# Side-chain replacements in a minibinder against a winged helix-turn-helix regulator

The starting design is a 64-residue minibinder that lays two helices against a winged helix-turn-helix transcriptional regulator from an Actinomycetes bacterium. All structures and binding outcomes here are predictions, with no experimental measurements behind them.

Target sequence: MGDPSRLRILELLRGEGELAVGDLVARLGLAQPKVSNHLACLRWCGFVASRREQRAVYYRIPDKRVVDMLGLAHALLEDNEEHVAACCRIEER

Starting design: DDEDSEDEYLRRLLRVLIRLFVRVARAARRDSSEEARELFRFAVKFAAVIDDDAAEYIRREVRR

Backbone model:
Amino acid sequence: MGDPSRLRILELLRGEGELAVGDLVARLGLAQPKVSNHLACLRWCGFVASRREQRAVYYRIPDKRVVDMLGLAHALLEDNEEHVAACCRIEER
Amino acid sequence: DDEDSEDEYLRRLLRVLIRLFVRVARAARRDSSEEARELFRFAVKFAAVIDDDAAEYIRREVRR
Repeated sequence: MGDPSRLRILELLRGEGELAVGDLVARLGLAQPKVSNHLACLRWCGFVASRREQRAVYYRIPDKRVVDMLGLAHALLEDNEEHVAACCRIEER
Repeated sequence: DDEDSEDEYLRRLLRVLIRLFVRVARAARRDSSEEARELFRFAVKFAAVIDDDAAEYIRREVRR
């Protein structure tokens, strides 16, 4: 079973838009070297981009397809819980 | 508590993502366009980044 940390990083960035590396470390509760390795992997693959502003490095998701796929997955996951309710509403009208 | 629930949520989200990628990859296989090929490679690469075994699973599921 894999480590969900990289997915969690993407989810945090999707929700917040952009986060400094310190914020990611604090929210993940992981050692900073582990977070940095995850970010390096994600950046190498093109799933995050960084920019420096003064004393901080900020990360964001540059590819809208990544954001949209995560959003769709969220909708489908929540729809499994709401599936009956959504079907009932649509069919009523 | 919250962290354990979030880890479980992320695993469920991962499963949904992988199923989406399989469906996208299958649809892309029916379309020979370069855009479809790029989408297939994107899905496999995304899955591989998130979970070590997911890319191989997607390739296997797309094969007949």

The binder's first helix sets L10, L13, V16, L17 and L20 on a hydrophobic surface that includes target L7, L70, A73, L76 and L77. Alongside, binder E6 and R12 form salt bridges with target R8 and E81, respectively. The second helix gathers F42, K45, F46 and V49 around target F47. Each design is compared with the baseline, the best sequence so far, and every replacement is in the binder.

Design 1. F to S at position 46 is predicted to diminish binding severely. From the second helix, the phenylalanine rests against target L10, F47, V66 and L70, whereas the serine design has no reliable docked position. A small polar side chain probably cannot cover this hydrophobic patch.

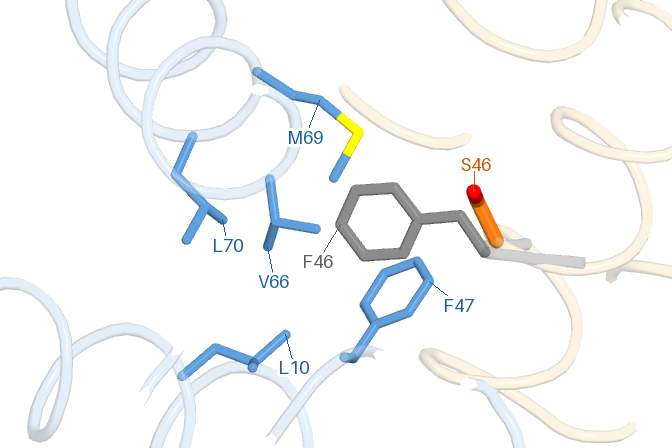
F to S at position 46, with the old side chain gray, the new one orange, and target L10, F47, V66, M69 and L70 blue. Dashes in these pictures mark polar contacts in a single prediction; only those that persist from model to model count as bonds in the text.

Design 2. With L to W at position 17, predicted binding diminishes sharply. The leucine, in the first helix, meets target L70 and A73. With tryptophan the binder cannot be placed confidently, which suggests too little room for the double ring.

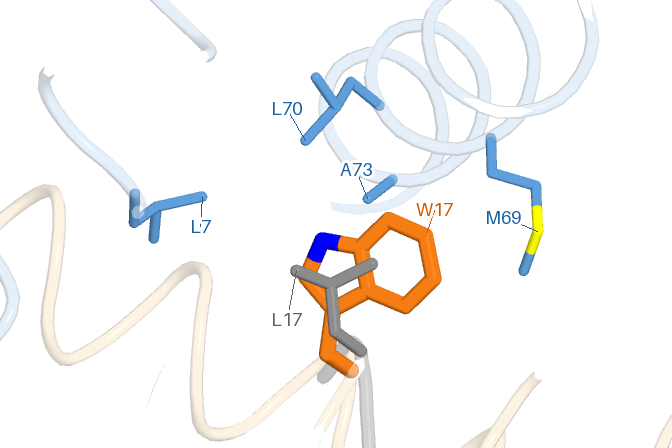
L to W at position 17, beside target L7, M69, L70 and A73.

Design 3. F to S at position 21 is predicted to boost binding. The first-helix phenylalanine leans on target M69, which serine only grazes. Binder L17 and F46 now reach that methionine, although F46 leaves target L70. Removing the ring may let the helices settle around target M69. This becomes the baseline.

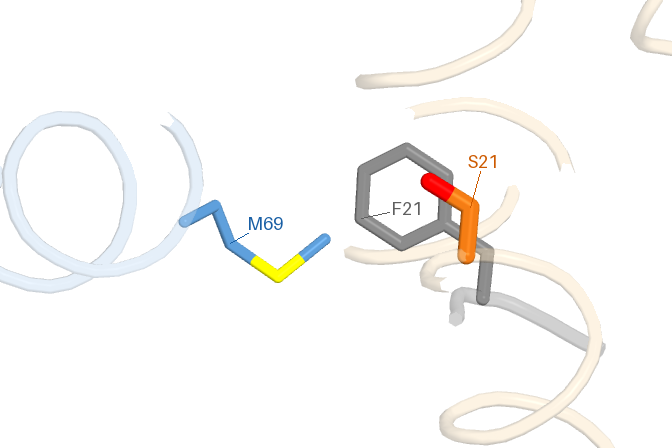
F to S at position 21, with target M69.

Design 4. The replacement E to F at position 6 diminishes predicted binding. This first-helix site trades a salt bridge to target R8 for packing against the same arginine. A ring apparently makes a poor substitute for a complementary charge.

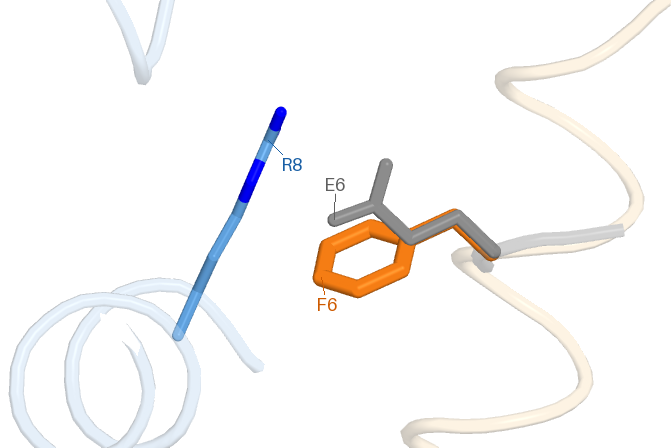
E to F at position 6, with target R8.

Design 5. Together, Y to N at position 9, R to K at position 23 and F to L at position 46 are predicted to diminish binding. Position 9 loses target H74 and L77, while position 23 has no lasting contact in either form. Binder L46 keeps target F47 and M69 but misses V66, and binder L17 loses target L7 and L70. Thinner packing is a plausible cause, though no single replacement can be blamed.

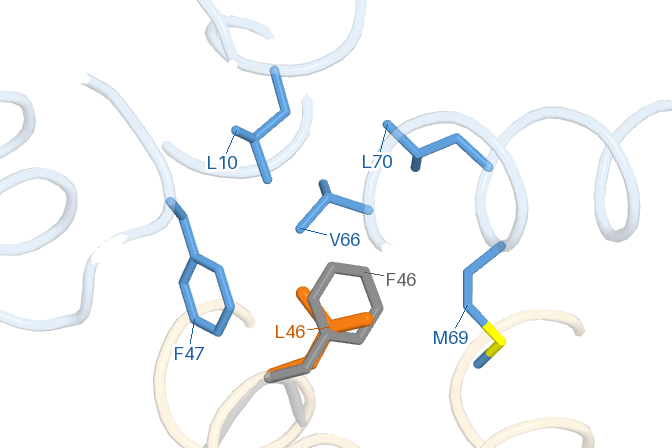
F to L at position 46, among target L10, F47, V66, M69 and L70.

Design 6. F to W at position 46 is predicted to diminish binding greatly. Tryptophan keeps target F47, V66 and M69 and adds L10 and L70, but binder D52 loses its salt bridge to target R6. The larger ring may shift the second helix, so touching more of the target need not mean fitting it better.

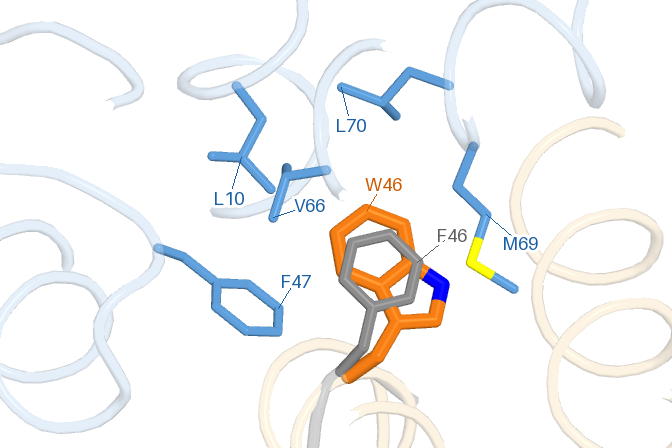
F to W at position 46, among target L10, F47, V66, M69 and L70.

Design 7. Combining R to K at position 12, L to Y at position 13 and F to L at position 42 sharply diminishes predicted binding. In the baseline, binder R12 touches target L77, binder L13 nestles among target L7, E11, A73, H74 and L77, and binder F42 covers target F47, R65, V66 and M69. No dependable complex emerges afterward. Crowding at 13 or lost coverage at 42 could contribute, but the effects are not separated.

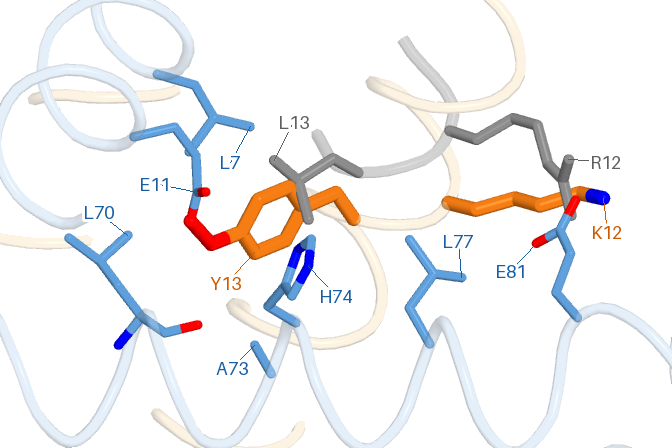
L to Y at position 13 and R to K at position 12, with target L7, E11, L70, A73, H74, L77 and E81.

Design 8. L to Q at position 14 brings a predicted boost in binding. Glutamine keeps this first-helix site's contact with target L7, adds M1 and hydrogen-bonds to the backbone of G2. Binder V49 also gains packing against target R6. An amide seems well suited to the target's N-terminal backbone, offering a bond that leucine's side chain cannot. The replacement is carried forward.

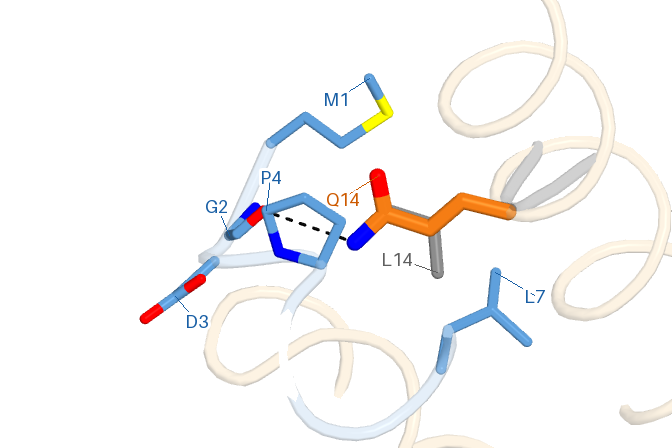
L to Q at position 14, near target M1, G2, D3, P4 and L7.

Design 9. V to A at position 49 leaves predicted binding about the same. Alanine gives up packing with target R6 and C45 but retains F47 and the backbone hydrogen bond to R6, which may be what matters at this second-helix site. The baseline keeps valine.

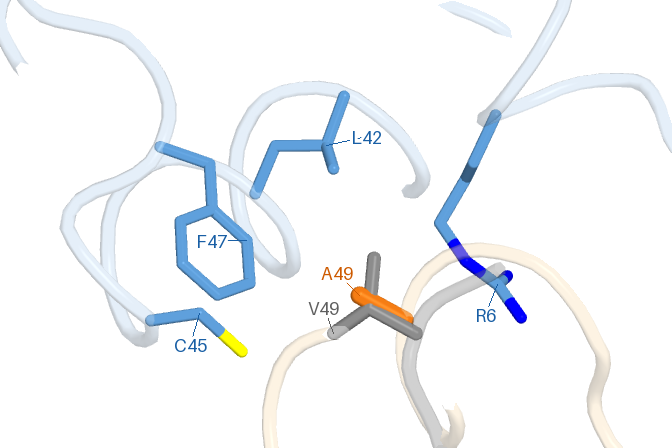
V to A at position 49, near target R6, L42, C45 and F47.

Design 10. R to S at position 11, K to M at position 45 and I to L at position 50 are jointly predicted to diminish binding. Serine loses target M1, P4 and a hydrogen bond to the G2 backbone. Methionine adds target W44 but forfeits a hydrogen bond to the C45 backbone, while position 50 stays on target L7. Binder D52 also loses its salt bridge to target R6. Extra hydrophobic contacts elsewhere seem not to repay these combined polar losses.

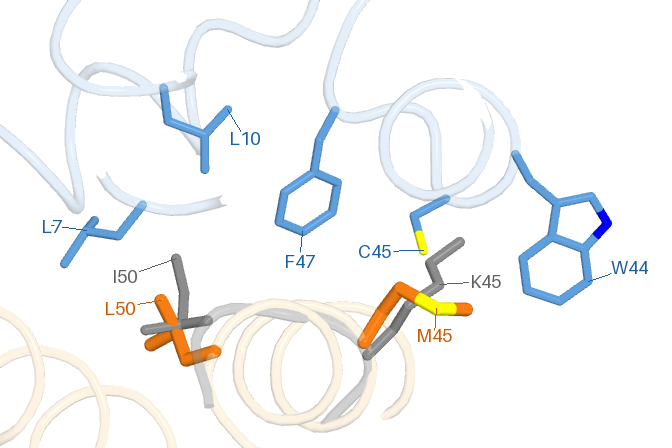
K to M at position 45 and I to L at position 50, with target L7, L10, W44, C45 and F47.

Design 11. After L to G at position 17, predicted binding is essentially unchanged. Leucine contacts target L7, M69, L70 and A73, while glycine scarcely reaches A73. New contacts from binder Q14 to target P4 and binder F46 to target L70 may compensate. Leucine stays.

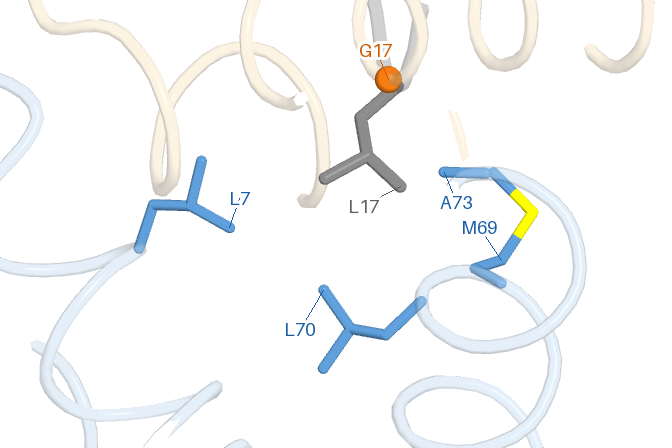
L to G at position 17, beside target L7, M69, L70 and A73.

Design 12. L to V at position 17 makes little difference to predicted binding. The shorter valine only brushes target M69, L70 and A73, as binder Q14 gains target P4 and binder F46 gains target L10. Filling this site appears optional, and the baseline stands.

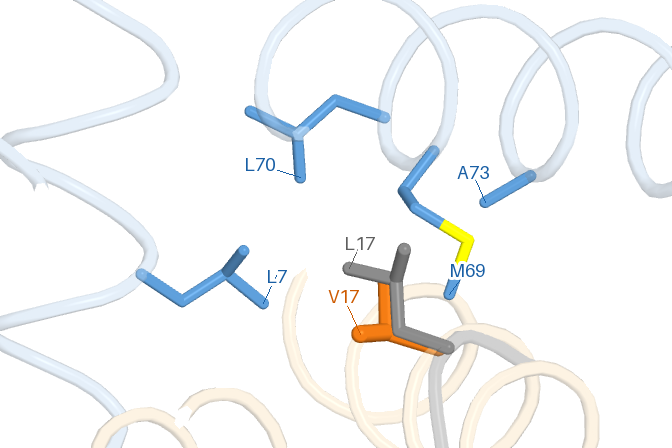
L to V at position 17, beside target L7, M69, L70 and A73.

Design 13. D to P at position 52 is predicted to boost binding. In the loop after the second helix, a salt bridge to target R6 gives way to packing against target G2. Proline's constrained backbone may steady the loop beside the target's N-terminus. This is the new baseline.

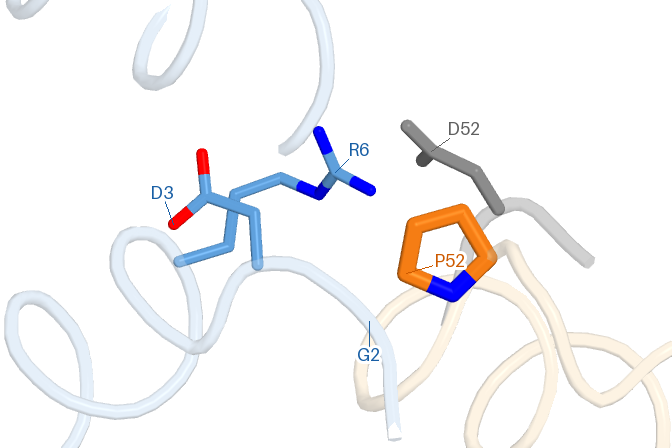
D to P at position 52, near target G2, D3 and R6.

Design 14. D to G at position 1, I to V at position 18 and E to D at position 38 together boost predicted binding. Positions 1 and 18 make no persistent target contact before or after. In the second helix, D38 forms a salt bridge with target R65, which glutamate hardly touches, and binder Q14 gains target P4. The charge pair is a possible explanation, but it is not tested alone. All three replacements enter the baseline.

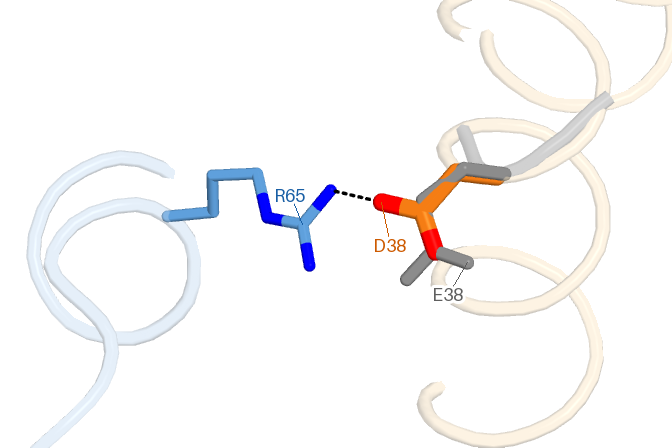
E to D at position 38, with target R65.

Design 15. With L to M at position 13, F to N at position 42 and K to N at position 45, binding is predicted to diminish steeply. Binder M13 loses target L7. Binder N42 leaves target V66 and M69 and only skims F47 and R65, while binder N45 loses target C45 and its hydrogen bond. Binder Q14, V16 and V24 also shed contacts. The combined losses probably outweigh a regained salt bridge from binder E6 to target R8.

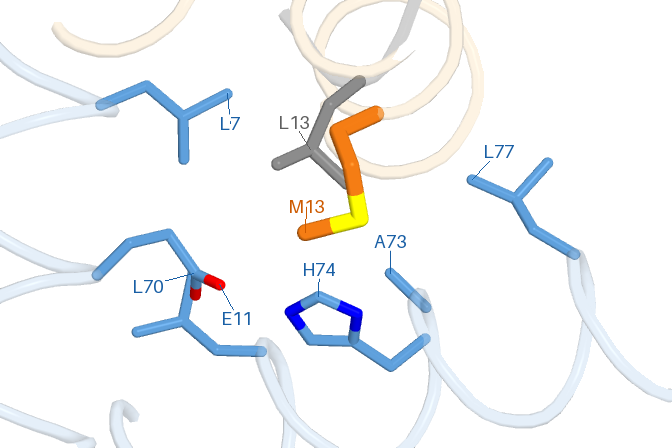
L to M at position 13, among target L7, E11, L70, A73, H74 and L77.

Design 16. R to L at position 12 holds predicted binding roughly level. Leucine preserves the contact with target L77 without the salt bridge to E81, suggesting that this charge pair contributes little. Arginine remains in the baseline.

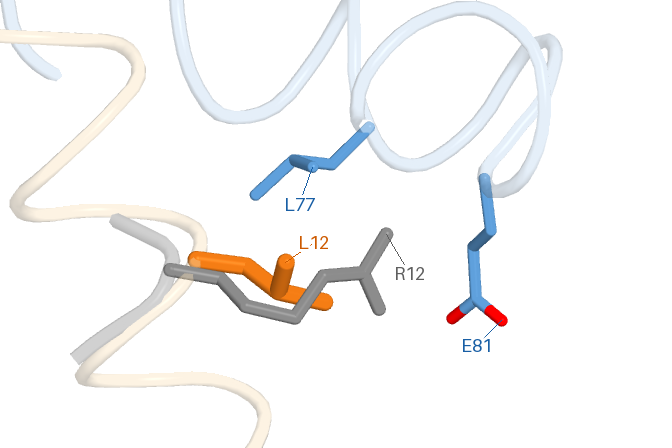
R to L at position 12, with target L77 and E81.

Design 17. Y to L at position 9 has no clear effect on predicted binding. Tyrosine hydrogen-bonds to target H74 and lies against H74 and L77, whereas leucine just grazes L77. The contacts do not explain why this loss is tolerated. Tyrosine is retained.

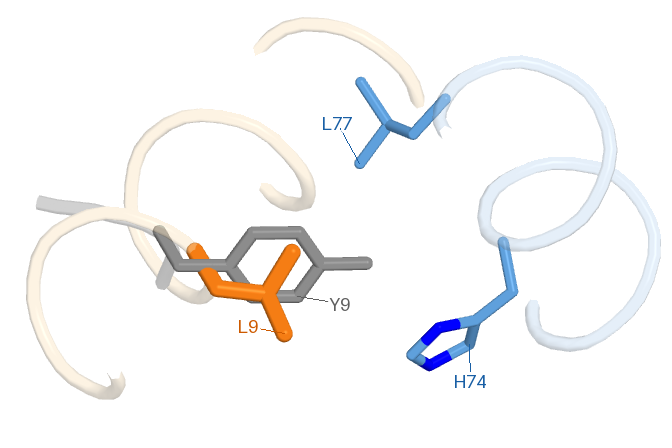
Y to L at position 9, with target H74 and L77.

Design 18. R to N at position 11, D to F at position 38 and P to Q at position 52 are predicted to diminish binding greatly. Binder N11 keeps only a faint touch on target P4, binder F38 meets target R65 without a salt bridge, and binder Q52 lets go of target G2 and D3. Binder Q14 also loses target M1, L7 and its bond to G2. The hold on the target's N-terminus appears to unravel, though each replacement's share is unknown.

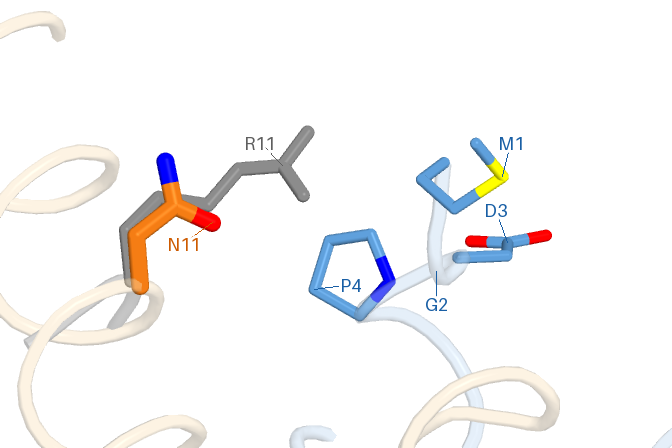
R to N at position 11, near target M1, G2, D3 and P4.

Design 19. For L to A at position 17, predicted binding stays about the same. Of leucine's neighbors, target L7, M69, L70 and A73, alanine only brushes the last, and binder R11 loses target M1. Binder L20 and F46 pick up target A73 and L70, respectively, perhaps covering the gap. The replacement is not kept.

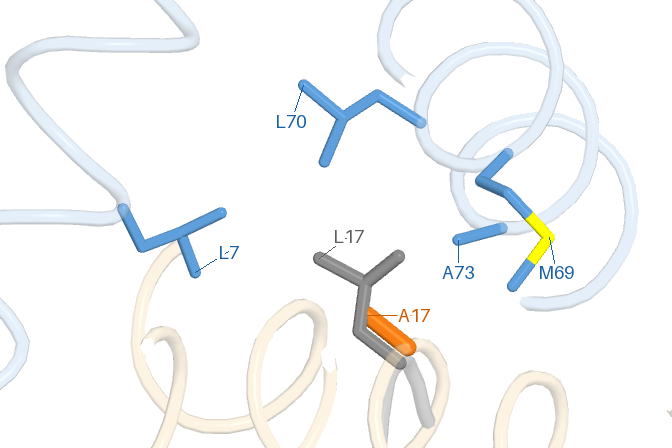
L to A at position 17, beside target L7, M69, L70 and A73.

The best overall is design 14, with a confidently modelled interface and predicted binding far better than at the start. It carries G1, Q14, V18, S21, D38 and P52.

Final design: GDEDSEDEYLRRLQRVLVRLSVRVARAARRDSSEEARDLFRFAVKFAAVIDPDAAEYIRREVRR

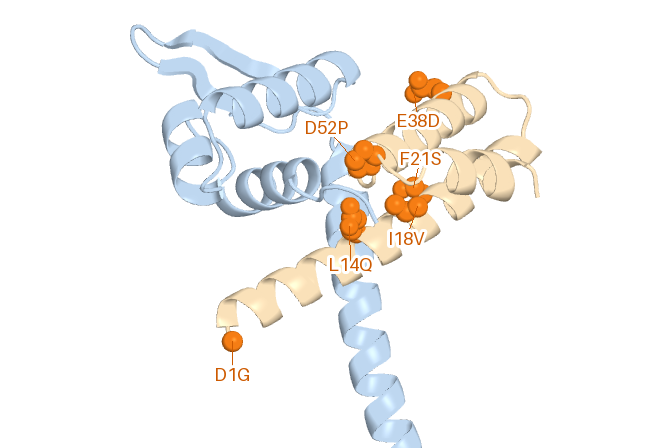
The final complex, with the target pale blue, the binder pale orange and the side chains that differ from the start as orange spheres.

Against this target, the predictions favor a hydrophobic center with carefully sized side chains. Binder F46 suits the patch around target F47, where serine and tryptophan both fare far worse. Binder L13 and F42 pack broadly and look worth keeping, although they are changed only in combinations. Position 17 accepts leucine or the smaller glycine, alanine and valine, but tryptophan is best avoided, and position 21 prefers serine to phenylalanine.

Around that center, the predictions favor glutamine at 14 and proline at 52 against the target's N-terminus, and glutamate over phenylalanine at 6, facing target R8. Grouped replacements give more tentative support to binder R11 and K45, which hydrogen-bond to the target backbone, and to binder D38, which pairs with target R65. Positions 9 and 12 each tolerate leucine and position 49 tolerates alanine, but removing several polar contacts at once is disfavored, even when hydrophobic contact grows.